The nanobody covered a patch of the ParB-like protein from Hyphomicrobium built around an exposed, largely hydrophobic strand, with an arginine-rich loop leading into it and helices and further strands alongside.

Target sequence: MYDALAFDYHWPRKTLSTAHPYETAQRRNRMAVGALLQAPLEALRPTQMAVGMRSVTRKQRKVENRAGKRKKIEKLLCKRPIPAVRGPDGALFIVDHHHFGLALCLAQVKTAYVHVIDDISQLSRHAFWQRMEAEGRLYPYDEFGRRIPPSLLPTSLHALRHDPFRDLAWEVREAEGFDKAPEPYAEFHWANFFRERIPLSTIRRDPKEAIRLALKLCRSKDAAELPGYAH

Starting nanobody: EVQLVESGGGVVQPGGSLRLSCAASGFTFSNAQMYWYRQAAGIERELIASIFLFDVTQYVDSVKGRFTISRDNSENTMYLQMNSLRAEDTGLYYCAANEFSPGTPSLYSYWGQGTLVTVSS

The structures and outcomes here were all computed, with a model's judgement of the interface deciding each comparison in place of an experiment. Numbering runs sequentially along each chain and follows no antibody scheme, and every swap was in the binder.

The first mutant, p.Val56Leu with p.Tyr110Ser, was predicted to bind worse than the start. Val56 in CDR2 had rested against target Glu74, while Tyr110 in CDR3 only grazed target Arg28. The mutant could not be placed reliably, and the loss could not be assigned to either swap.

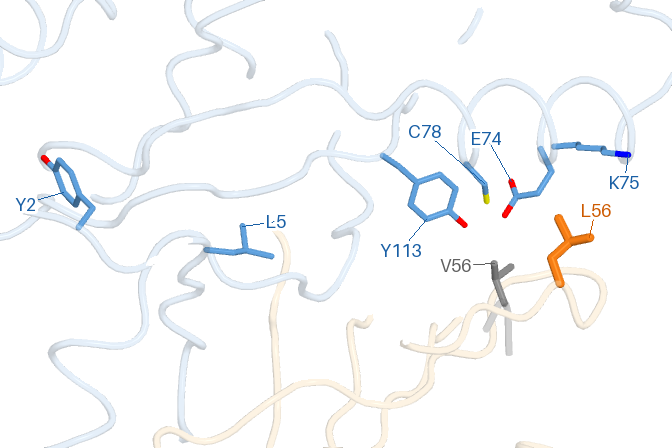
The p.Val56Leu swap near target Glu74, Lys75 and Cys78, with the old side chain gray, the new one orange and target residues blue. Each close-up shows one of several predicted models, with close polar atoms joined by dashes; the text follows the consensus of the predictions, so the two can differ.

Pairing p.Tyr108Trp with p.Tyr110Val in CDR3 also weakened predicted binding. Tyr108 had no stable partner on the target and Tyr110 had only its brush with target Arg28, so the old contacts explained little. No dependable pose emerged, and the start remained the best design so far.

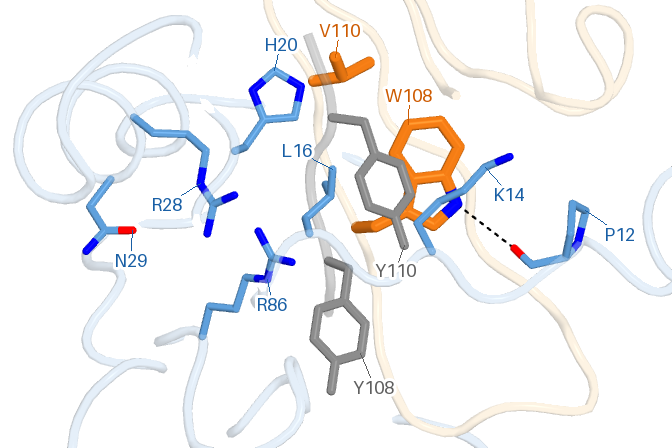
The p.Tyr108Trp and p.Tyr110Val swaps, with target residues including His20, Arg28, Asn29 and Arg86.

With p.Gln33Asn alone, the nanobody was predicted to bind worse. Gln33 in CDR1 had lain against target Gln38 and hydrogen-bonded to its backbone. Asparagine carries the same amide on a chain one methylene shorter and may have fallen short in this setting, though the mutant's placement was too uncertain to tell.

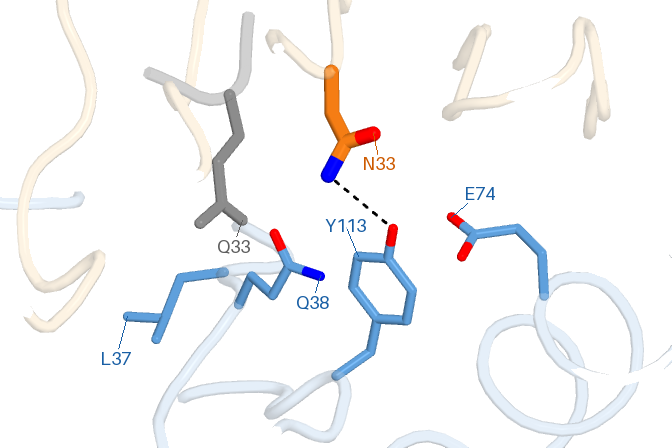
The p.Gln33Asn swap with target Leu37, Gln38, Glu74 and Tyr113.

The combination of p.Gln33Asn and p.Asp55Gly was predicted to bind better, and became the best design so far. Asn33 kept both interactions with target Gln38 and also reached target Leu37. Position 55 in CDR2 made no consistent contact before or after. The pose shifted, and in CDR3 Ser106 and Leu107 gained hydrogen bonds to the backbone of target Asp89 and Gly90, respectively. In exchange, Leu107 left target Met31, and binder Ser109 lost its bond to the backbone of target Arg30. Since Asn33 alone had been unfavorable, the glycine evidently mattered, perhaps by relaxing the CDR2 turn or removing a charge, but it was never tried by itself.

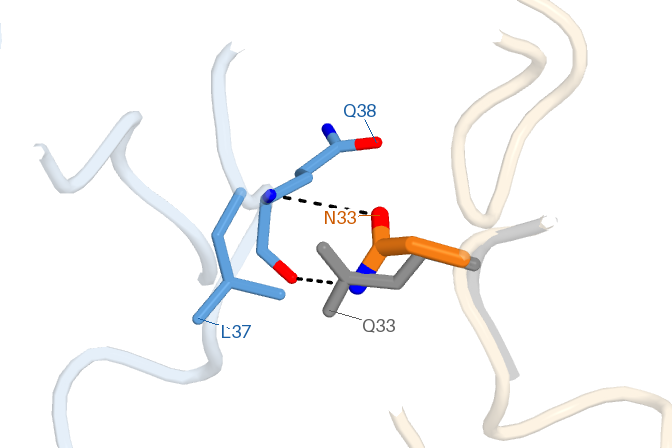
The p.Gln33Asn swap beside target Leu37 and Gln38, with the old binder laid onto the new pose.

On that background, p.Leu53Asn was predicted to bind far worse. Leu53 in CDR2 had leaned on target Gln38 and hydrogen-bonded to it through its own backbone. Asparagine could in principle keep a main-chain bond, so the likelier cost was the leucine's nonpolar bulk, although there was no trustworthy pose to check this against.

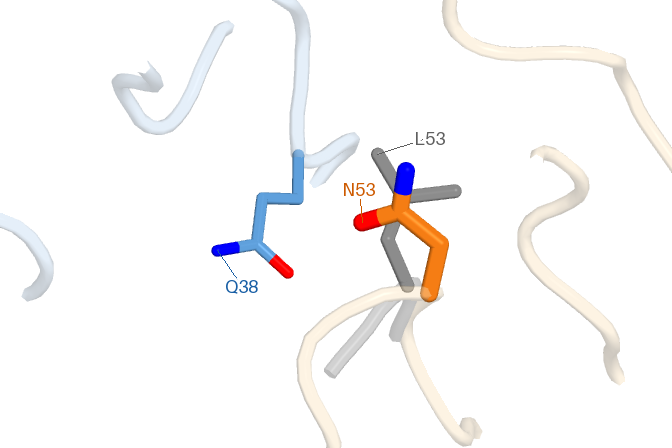
The p.Leu53Asn swap next to target Gln38, with the mutant superposed on the earlier design's pose.

Predicted binding also fell sharply with p.Tyr35Ile. Tyr35 in CDR1 had made a hydrogen bond to the backbone of target Leu36, on the central strand. Isoleucine has neither the hydroxyl nor the reach for that bond, which may be why the mutant found no convincing fit.

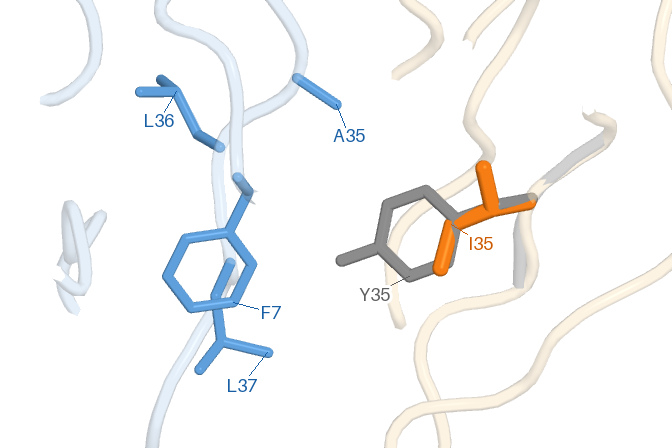
The p.Tyr35Ile swap with target Phe7, Ala35, Leu36 and Leu37, shown with the mutant laid onto the earlier pose.

The p.Asn98Asp mutant was predicted to bind better, and the swap was carried forward. Asn98 in CDR3 had touched target Leu37, whereas Asp98 lay against target Met31. As the pose adjusted, binder Leu107 regained its contact with Met31 and framework Tyr37 met target Ala32. Aspartate is nearly the same shape as asparagine but negatively charged, which might suit the target's arginine-rich loop. No salt bridge appeared, however, and the visible gains were all in packing.

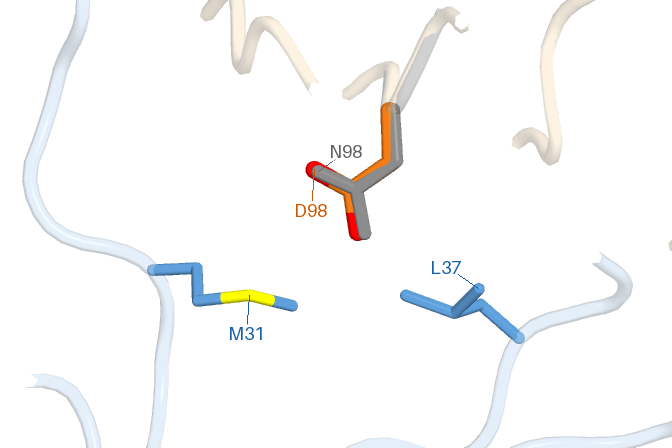
The p.Asn98Asp swap with target Met31 and Leu37, the old binder overlaid on the new pose.

Introducing p.Asn33Thr made predicted binding far worse. Asn33 had fitted against target Leu37 and Gln38 while bonding to the Gln38 backbone, and with threonine the complex could not be modelled with confidence. A short, beta-branched side chain probably could not put its hydroxyl where the amide had been.

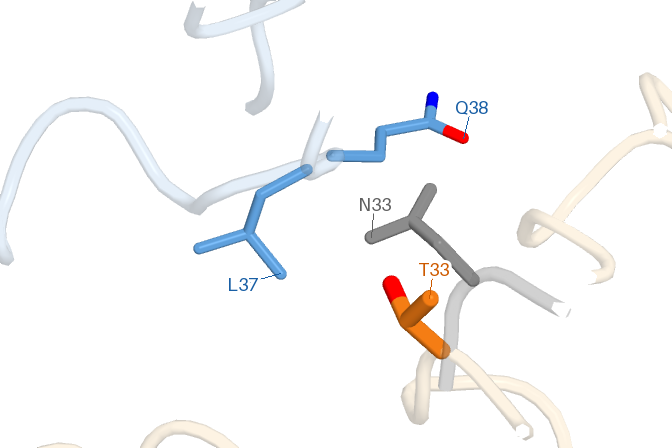
The p.Asn33Thr swap beside target Leu37 and Gln38.

The p.Tyr35Trp mutant was likewise predicted to bind far worse, and had no well-defined pose. Tryptophan is aromatic, but it is bulkier and lacks the hydroxyl suited to bonding with the backbone of target Leu36. Together with the isoleucine result, this suggested that the site needed tyrosine's particular shape and polar tip more than general hydrophobicity.

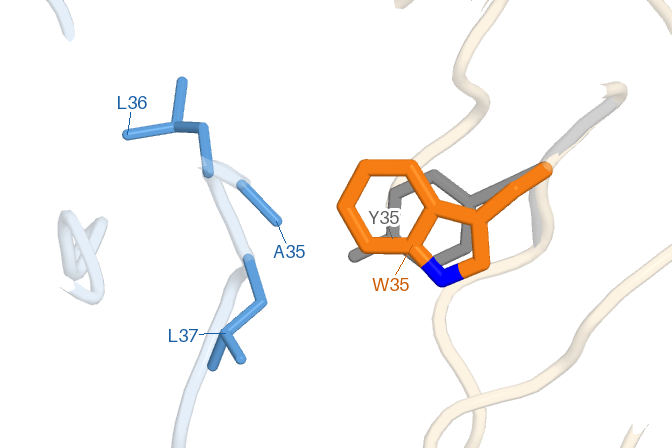
The p.Tyr35Trp swap along target Ala35, Leu36 and Leu37, with the mutant laid onto the earlier pose.

Predicted binding improved with p.Pro105Leu, which joined the best design so far. Pro105 in CDR3 had touched only target Ala43, while leucine covered both Glu42 and Ala43 on that helix. The pose moved again, bringing binder Ser106 against target Gly90 and binder Leu107 against target Arg86. The longer side chain plausibly buried more of the helix, and releasing the proline's backbone constraint may have helped its neighbors settle.

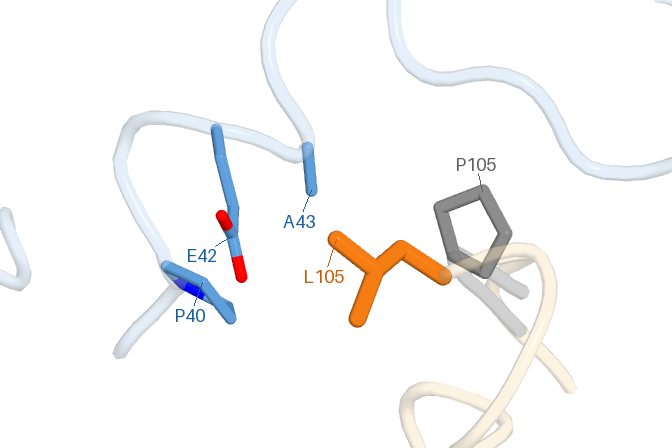
The p.Pro105Leu swap by target Pro40, Glu42 and Ala43, with the old binder laid onto the new pose.

With p.Tyr110Glu, the nanobody was predicted to bind far worse. By this stage Tyr110 lay against target Arg27. A glutamate might have been expected to pair with that arginine, yet no reliable complex was obtained. The ring may have offered a broad face for the arginine, or supported the base of CDR3, in a way that a flexible acid could not.

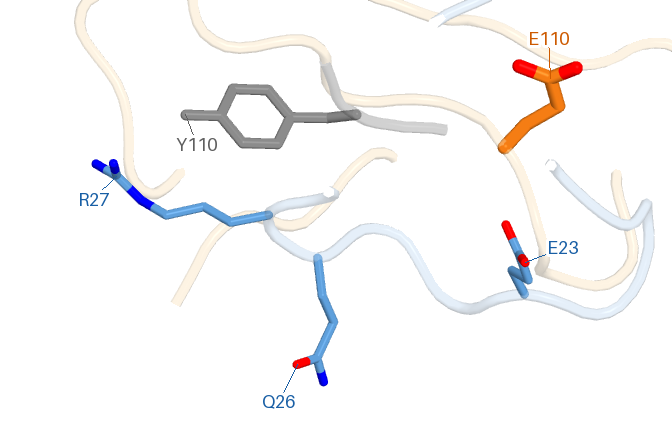
The p.Tyr110Glu swap near target Glu23, Gln26 and Arg27, with the mutant superposed on the earlier pose.

The reversion p.Asn33Gln was predicted to bind worse than the best design so far. Glutamine still touched target Gln38 and bonded to its backbone, but it lost target Leu37, and the nanobody adopted a different pose. The preference at position 33 had therefore reversed since the start, suggesting that the better amide length depended on how the surrounding loops sat.

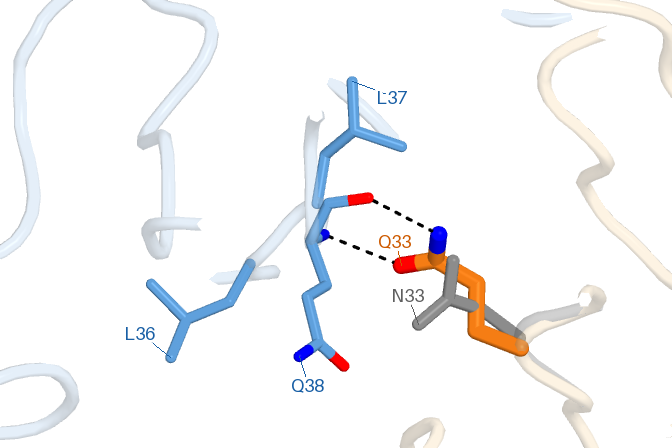
The p.Asn33Gln swap with target Leu36, Leu37 and Gln38, the old binder overlaid on the new pose.

The p.Phe54His swap left predicted binding essentially unchanged and was not kept. Phe54 in CDR2, initially against target Arg70, now rested on target Gln38. In a shifted pose, histidine kept that contact and added hydrogen bonds to Gln38 from both backbone and side chain. Those bonds may only have repaid the cost of taking polar groups out of water.

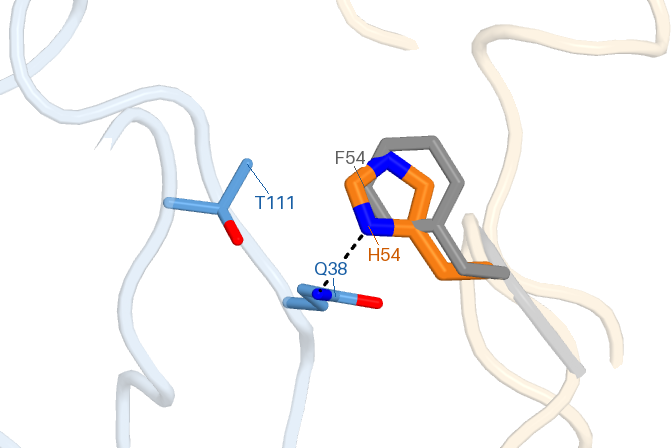
The p.Phe54His swap near target Gln38 and Thr111, with the old binder laid onto the new pose.

Combining p.Phe52Leu with p.Ser109Tyr gave much worse predicted binding. Phe52 in CDR2 had spanned target Leu36, Leu37, Gln38 and Tyr113, and leucine retained only Gln38 and Tyr113. Ser109 had touched target Met31 and shared a main-chain hydrogen bond with target Arg28; tyrosine lost that bond and lay against target Arg30, Met31 and Arg86. As the pose shifted, binder Val56 and Gln58 picked up target Phe7 and Trp11, respectively, and framework Trp111 left target Ala32. Thinner coverage of the strand or the missing backbone bond could each have been responsible, as neither swap was tested alone.

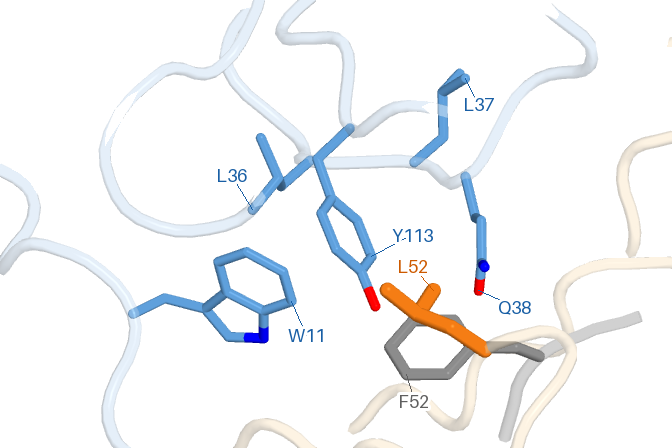
The p.Phe52Leu swap with target Trp11, Leu36, Leu37, Gln38 and Tyr113.

The best design overall carried p.Gln33Asn, p.Asp55Gly, p.Asn98Asp and p.Pro105Leu. It was predicted to bind far better than the start, with a confidently modelled interface.

Final nanobody: EVQLVESGGGVVQPGGSLRLSCAASGFTFSNANMYWYRQAAGIERELIASIFLFGVTQYVDSVKGRFTISRDNSENTMYLQMNSLRAEDTGLYYCAADEFSPGTLSLYSYWGQGTLVTVSS

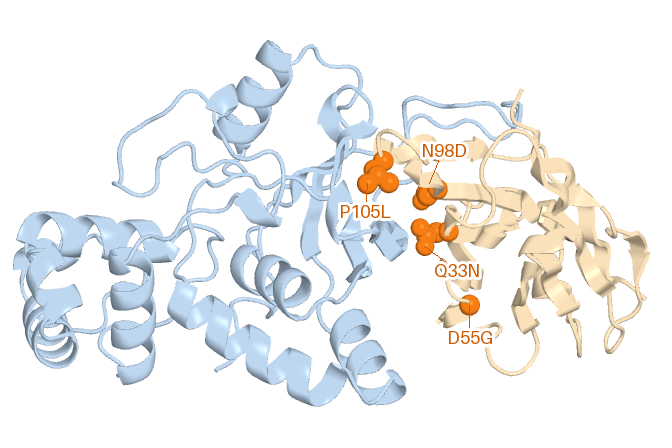
The whole final complex, with the target pale blue, the binder pale orange and side chains that differ from the start as orange spheres.

The predictions favored a binder that gripped the target strand from Leu36 to Gln38, bonding to its backbone and covering its side chains. On the binder, that meant tyrosine at 35, leucine at 53 and an amide at 33, with asparagine preferred in a design that also had Gly55. Phenylalanine at 52 probably belonged with these, while position 54 accepted either phenylalanine or histidine. In CDR3, the predictions favored aspartate at 98 beside target Met31, leucine at 105 on the helix at target Glu42 and Ala43, and tyrosine at 110 against target Arg27. Binder Phe100 and Leu107 made broad hydrophobic contacts around target Leu37 and Leu92, though neither was varied. The changes to avoid were threonine at 33, isoleucine or tryptophan at 35, asparagine at 53, glutamate at 110, and leucine at 52 together with tyrosine at 109.